The target is an RHS repeat domain-containing protein from Streptococcus suis.

Target sequence: LVQTYTYDSLGQIVQMTVSSKDGKELSTFSYTYDHAGNKLTSTETVDGKESKTEFSYDVENRLLEMKSGDKTITYTYDKNGNRVSSGVGDAKLDYIYDTENRLLAVKDKEGLLFAALYDGDDNRVFTASRTQATNTYQLFKRKPADKKRKSPYT

Starting minibinder: MSEEEKRKQKKELLTLLNELKKSGNLSLSKKIIVDIMIEIVEKMSDEQFDEDFYESILEMIKYLANN

This is the structural model for those sequences.
């Protein structure tokens, strides 16, 4: 497969084409941008079928929304800039952080999807996750032999 | 392990988690983690609950109590 690119006057990619070695065009991706360089649209064409995604941003250039057809995904943030939610309705995820802005948990409508505990050196010492399709939990714990040096000041 | 042993172990874990929550020494973040662990123990099916899960939760309870 061969990938080719075109650019605007600012050097931003406005089109990518995927072709066969025989030169047959297989798919095309097209992009537009706002003045700050944020992607505003992405259009994919495969076998003559076009799919368009639209993006919007807040005043701090953080992604607020992706819209594709009738589907919309929204995002929210806390005062520290952490993403605290993504998605809508049954697909919505909530993200929970500790006071050091480390990810503690991700939750869906059924409850926990991911949780983590950290030691004083930001290592994840325990994780739990749930596979949504099977509703099964998996646990990971750090082996005791992975002990870290402690700070001389406590 | 038998179904009866699993029920006993789940009850033990929930007792320990609730006692840890009541201790008053946990940060807000750690209280949130304890609530999440309670949810997992309560919602996990008996088929998923095994000795490795029991020991993993127990080890995390000890970690939270000491840190």
């Amino acid at each position: 497969l061969v990938q080719t690119y075109t650019y605007d006057s600012l050097g931003q990619i406005v089109q990518m084409t995927v072709s066969s070695k025989d030169g047959k065009e297989l798919s095309t991706f097209s992009y537009t941008y706002d003045h700050a360089g944020n992607k505003l649209t992405s259009t994919e064409t495969v076998d003559g079928k076009e799919s368009k995604t639209e993006f919007s941003y807040d005043v701090e250039n953080r992604l607020l929304e992706m819209k594709s057809g009738d589907k919309t995904i929204t995002y929210t943030y806390d005062k520290n800039g952490n993403r605290v939610s993504s998605g809508v309705g049954d697909a919505k995820l909530d993200y929970i952080y500790d006071t050091e802005n480390r990810l503690l948990a991700v939750k869906d409508k059924e409850g926990l999807l991911f949780a983590a505990l950290y030691d004083g050196d930001d290592n994840r010492v325990f994780t739990a996750s749930r596979t949504q399709a099977t509703n099964t939990y998996q646990l990971f714990k750090r082996k005791p032999a992975d002990k870290k040096r402690k700070s001389p000041y406590t | 392990m038998s179904e009866e042993e699993k029920r006993k172990q789940k009850k033990e874990l929930l007792t320990l988690l609730n006692e840890l929550k009541k201790s008053g020494n946990l940060s807000l973040s750690k209280k949130i983690i304890v609530d999440i662990m309670i949810e997992i123990v309560e919602k996990m099916s008996d088929e998923q609950f095994d000795e490795d899960f029991y020991e993993s939760i127990l080890e995390m309870i000890k970690y939270l109590a000491n840190n």

All structures and binding effects described here are predictions, and none has been measured.

The binder bearing I36->M is predicted to outperform the starting design and becomes the incumbent. The starting design cannot be placed reliably on the target, whereas M36, in binder helix 2, rests against target L112 and A115. Methionine is longer than isoleucine and unbranched, which may help it reach these hydrophobic strand residues.

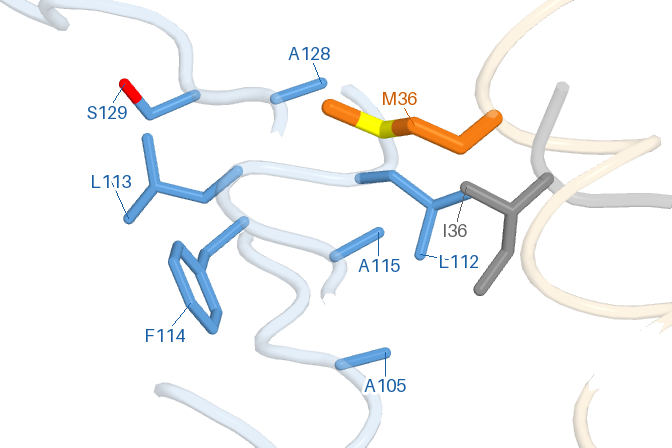
I36->M near target L112, F114 and A115, with the old side chain gray, the new one orange and target residues blue. Each close-up shows one of several predicted models, with close polar atoms joined by dashes; some don't hold up in repeat predictions, and the text doesn't count them.

The computed verdict on F53->L/E59->K/M60->L is greatly reduced binding. In the incumbent's helix 3, F53 contacts target Y137 and L139, M60 contacts target L117 and F126, and E59 forms a salt bridge with target K141. The variant has no dependable binding mode. Placing a lysine opposite K141 may cause repulsion, but the three mutations are not separated.

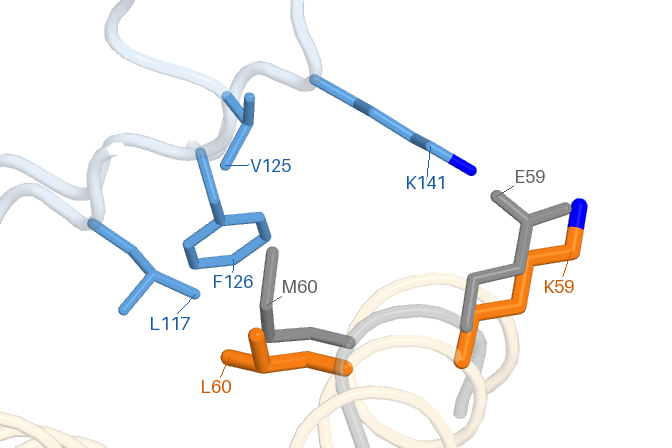
M60->L and E59->K with target L117, V125, F126 and K141.

If M36->L/E39->R/I40->Y is tested, it is expected to come out far behind the incumbent. Binder M36 meets target L112 and A115, E39 lies against target G111 and L112 and hydrogen-bonds to the latter's backbone, and I40 touches target Y137. With branching, a reversed charge and a bulky ring introduced together into helix 2, the placement becomes uncertain and no single cause can be assigned.

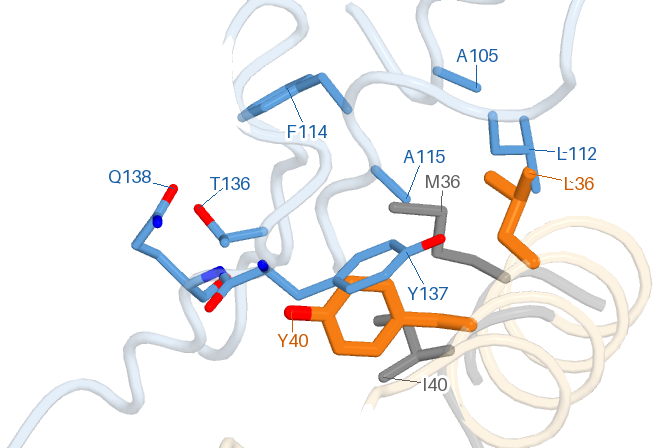
M36->L and I40->Y, overlaid on the earlier design's pose, with target L112, A115 and Y137.

The binder bearing L28->K/S56->M/L64->I outperforms the incumbent in the prediction, and all three mutations are retained. Binder L28 has no stable partner, whereas K28 hydrogen-bonds to the backbone of target Y97 and leans on L104. In helix 3, the small S56 only grazes target F126 and L139, while M56 extends along L139, F140 and K141. Binder position 64 stays on target L117. Helix 2 also gains packing through I32 and I33, although E39 and K43 lose hydrogen bonds to the target backbone. Broader nonpolar contact plausibly underlies the combined gain.

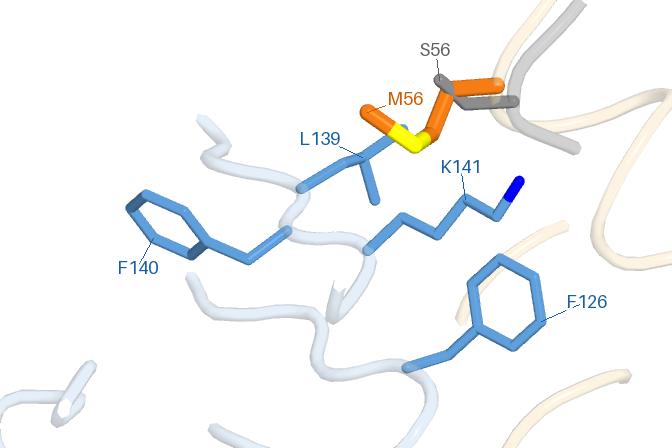
S56->M with target F126, L139, F140 and K141.

The predicted verdict on M44->A is reduced binding. From a binder loop, M44 lies against target Y137, with which the short alanine keeps no stable contact. Binder K28 also loses its contacts, so the cost may extend beyond uncovering the ring.

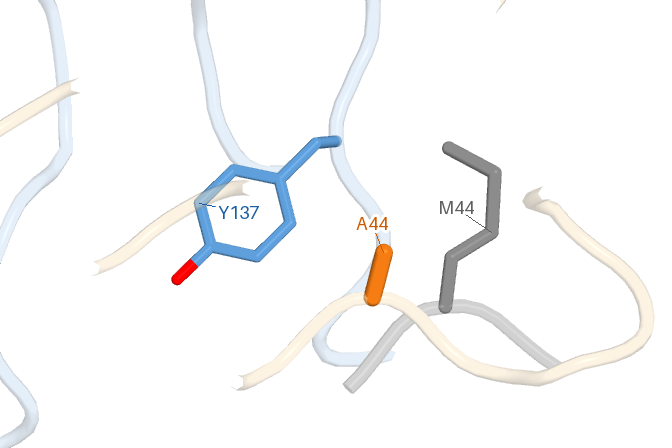
M44->A beside target Y137.

In a test, E39->V would be expected to fall far behind the incumbent. Binder E39 now forms a salt bridge with target R130, whereas valine finds no lasting partner. This single mutation suggests that the charge pair matters, although binder M36 also loses contact with target L113.

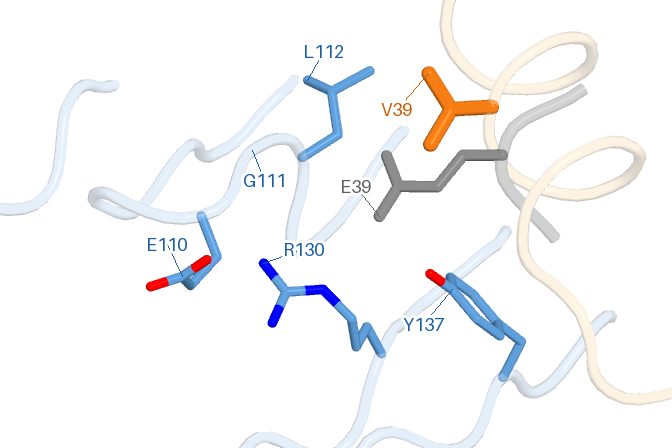
E39->V with target L112, R130 and Y137.

The binder bearing E39->A/I40->M/E59->D is predicted to underperform the incumbent by a wide margin. Binder M40 adds target A128 and L139 to the existing Y137 contact, and D59 preserves the salt bridge with target K141. Binder A39, however, gives up target R130 and merely brushes Y137. The added packing apparently cannot offset the lost charge pair.

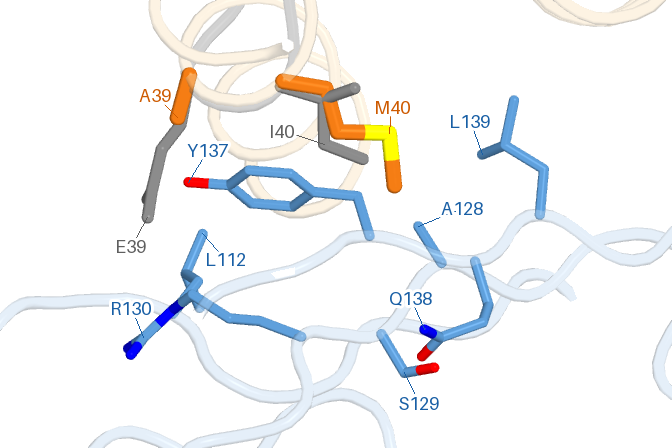
I40->M and E39->A with target A128, R130, Y137 and L139.

The modelled verdict on M36->L/M60->F is essentially unchanged binding, and the incumbent stays. Binder M36 spans target L112 through A115, plus A128 and S129, while leucine keeps only L112. Either residue at binder position 60 contacts target F126. The contacts do not readily explain the tie, though new ones from binder I33 and E39 may compensate.

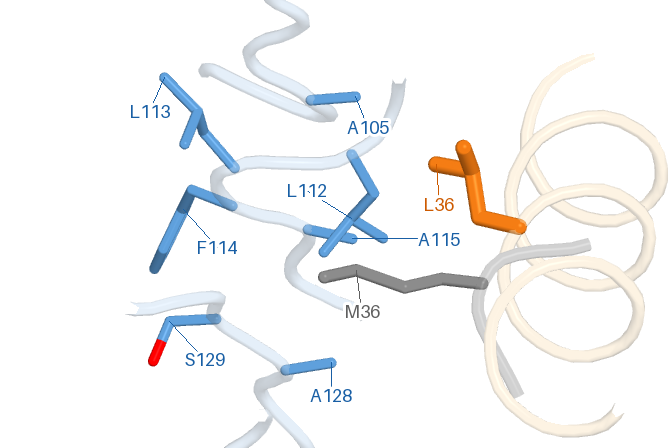
M36->L with target L112 through A115, A128 and S129.

If S29->L/I33->L/M60->H is tested, it is predicted to finish far behind the incumbent. Binder S29 sits against target L104, I33 covers target A115, A116, L117 and F126, and M60 also meets F126. The variant adopts no well-defined position. Added bulk, altered branching or a polar histidine could each disturb this largely hydrophobic patch.

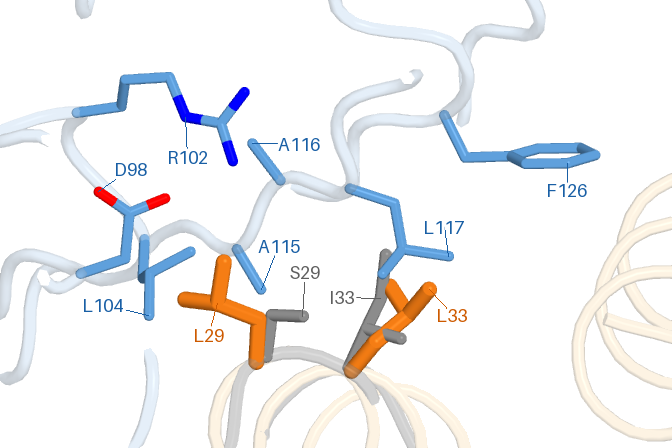
I33->L and S29->L, overlaid on the earlier design's pose, with target L104, A115, L117 and F126.

The binder bearing K43->E underperforms the incumbent in predicted binding. In helix 2, K43 rests on target Y137, which glutamate scarcely reaches. Lysine's longer aliphatic chain and positive charge probably suit the aromatic ring better.

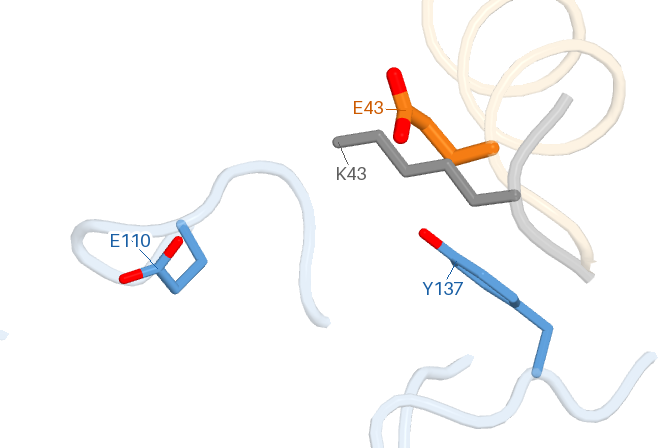
K43->E with target E110 and Y137.

For I32->S/E39->D/I64->T, the computed verdict is sharply reduced binding. The incumbent sets I32 against target L104, A105 and L112, E39 against target R130, and I64 against target L117. No reliable complex emerges for the variant. Two hydrophobic side chains become small and polar while the acid shortens, and any of these changes could contribute.

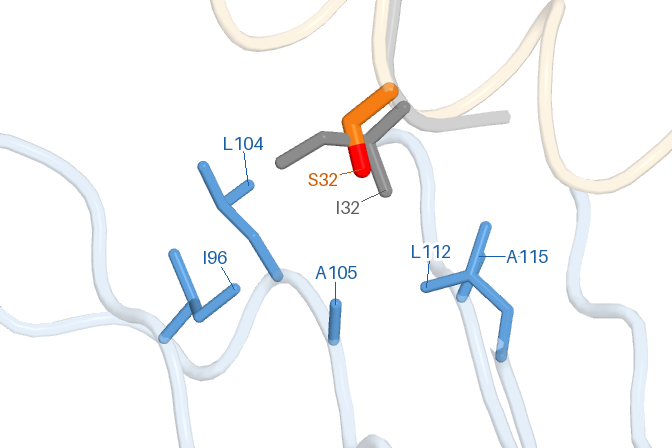
I32->S, overlaid on the earlier design's pose, with target L104, A105 and L112.

If tested, D35->H/E39->L/I40->M is expected to trail the incumbent by a long way. In helix 2, H35 settles against target L112, which D35 only skims, and M40 again reaches target A128 and L139 as well as Y137. Binder L39 has no stable contact, so the missing salt bridge to target R130 is again the likely liability.

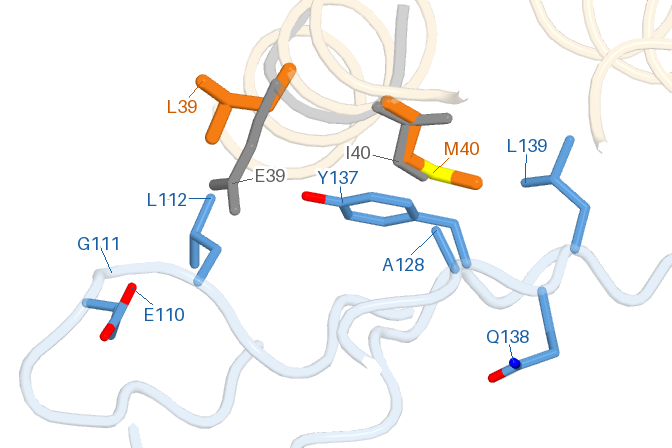
I40->M and E39->L with target L112, A128, Y137 and L139.

The binder bearing K30->L/E39->N is predicted to underperform the incumbent severely. In helix 2, K30 makes only marginal contact with target L117, while E39 pairs with target R130. The variant's placement is unresolved. Asparagine is polar but uncharged, so the result fits a need for glutamate, although an effect of K30->L cannot be excluded.

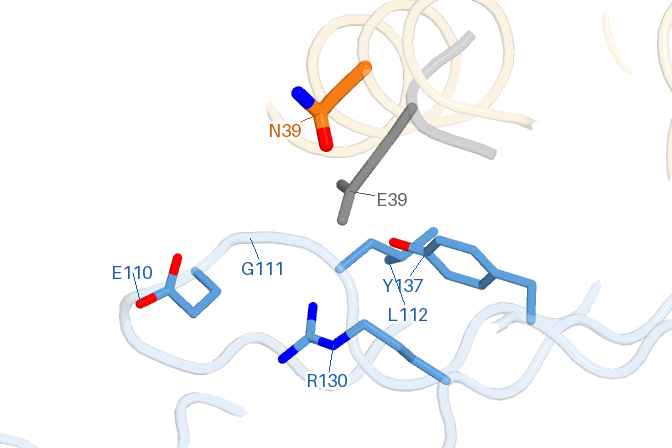
E39->N with target L112, R130 and Y137.

The computed verdict on I33->M/I57->L is improved binding, and this step supplies the new incumbent. Binder M33 keeps the contacts of I33 with target A115, A116 and L117, and exchanges F126 for T127 and A128. In helix 3, L57 touches target L139 as I57 does. Nearby, binder M56 trades target F140 for F126, and binder M60 gains target L139. The flexible methionine may let both helices fit the strands better, but neither mutation is examined alone.

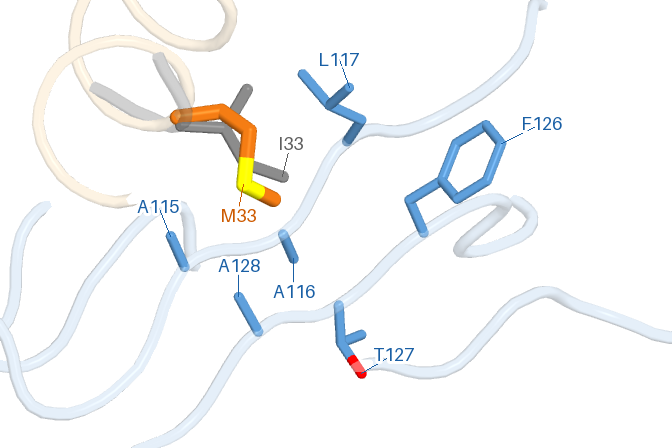
I33->M with target A115 through L117 and F126 through A128.

If S29->G/M44->E/Q48->Y is tested, it is expected to come out about level with the incumbent, which is kept. Binder G29 largely gives up serine's contact with target L104. In the binder loop, E44 still lies on target Y137 and adds a hydrogen bond to its backbone, while Y48 engages target T136, which Q48 only grazes. These changes may cancel, and they suggest that position 44 needs reach more than methionine itself.

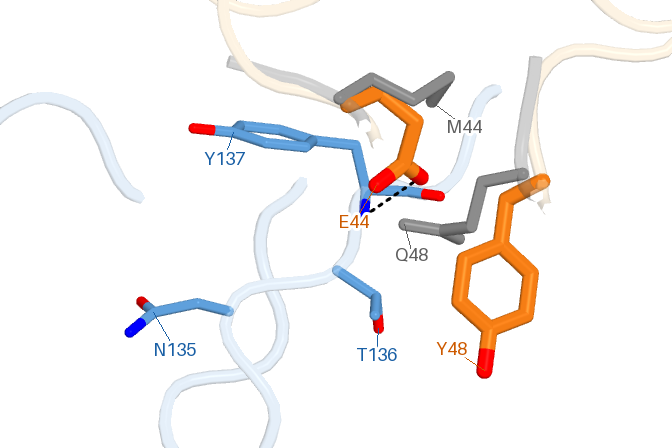
M44->E and Q48->Y with target N135, T136 and Y137.

The binder bearing S29->Y/M36->I is predicted to underperform the incumbent. Binder Y29 adds target D98 to the L104 contact. Binder I36 keeps target L112 and A115 and picks up K107, but loses L113, F114, A128 and S129, and binder K28 also disengages. The shorter reach of isoleucine may be responsible, consistent with the first step, though the tyrosine may contribute.

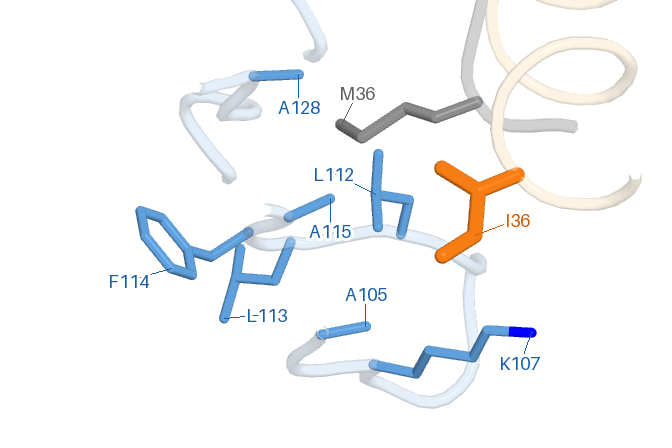
M36->I with target K107, L112 through A115, and A128.

The best design carries L28->K/I33->M/I36->M/S56->M/I57->L/L64->I. It has a confidently modelled interface and is predicted to bind far better than the starting design.

Final sequence: MSEEEKRKQKKELLTLLNELKKSGNLSKSKKIMVDMMIEIVEKMSDEQFDEDFYEMLLEMIKYIANN

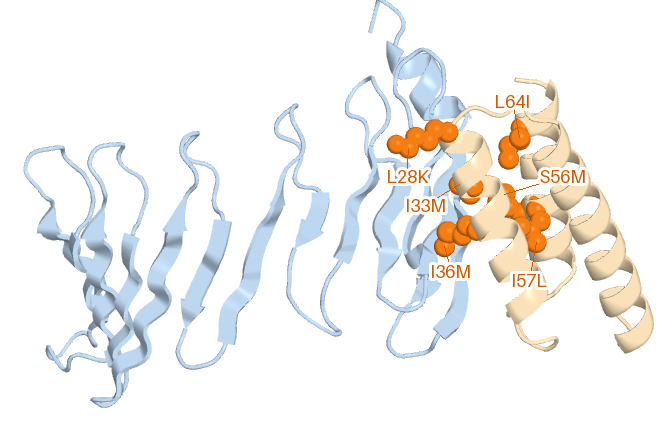
The final complex, with the target pale blue, the binder pale orange and side chains that differ from the start as orange spheres.

The predictions favor a binder that lays two largely hydrophobic helix faces across the target's strands. On helix 2, they favor I32 against target L104, A105 and L112, and long, flexible methionines at 33 and 36 around target A115 and A128. On helix 3, the large side chains of F53, M56, L57, M60, Y63 and I64 cover the surface around target L117, F126 and L139. Binder I40, K43 and a sufficiently long residue at 44 surround target Y137, while binder K28 reaches the backbone of target Y97 and binder E59 pairs with target K141.

The clearest preference is for glutamate at binder position 39, opposite target R130: every variant replacing it is predicted to bind far worse, even with extra packing nearby. The predictions also disfavor isoleucine at binder position 36, glutamate at 43 and alanine at 44. On weaker evidence from combined mutations, they argue against lysine at 59 and polar residues at 32, 60 and 64.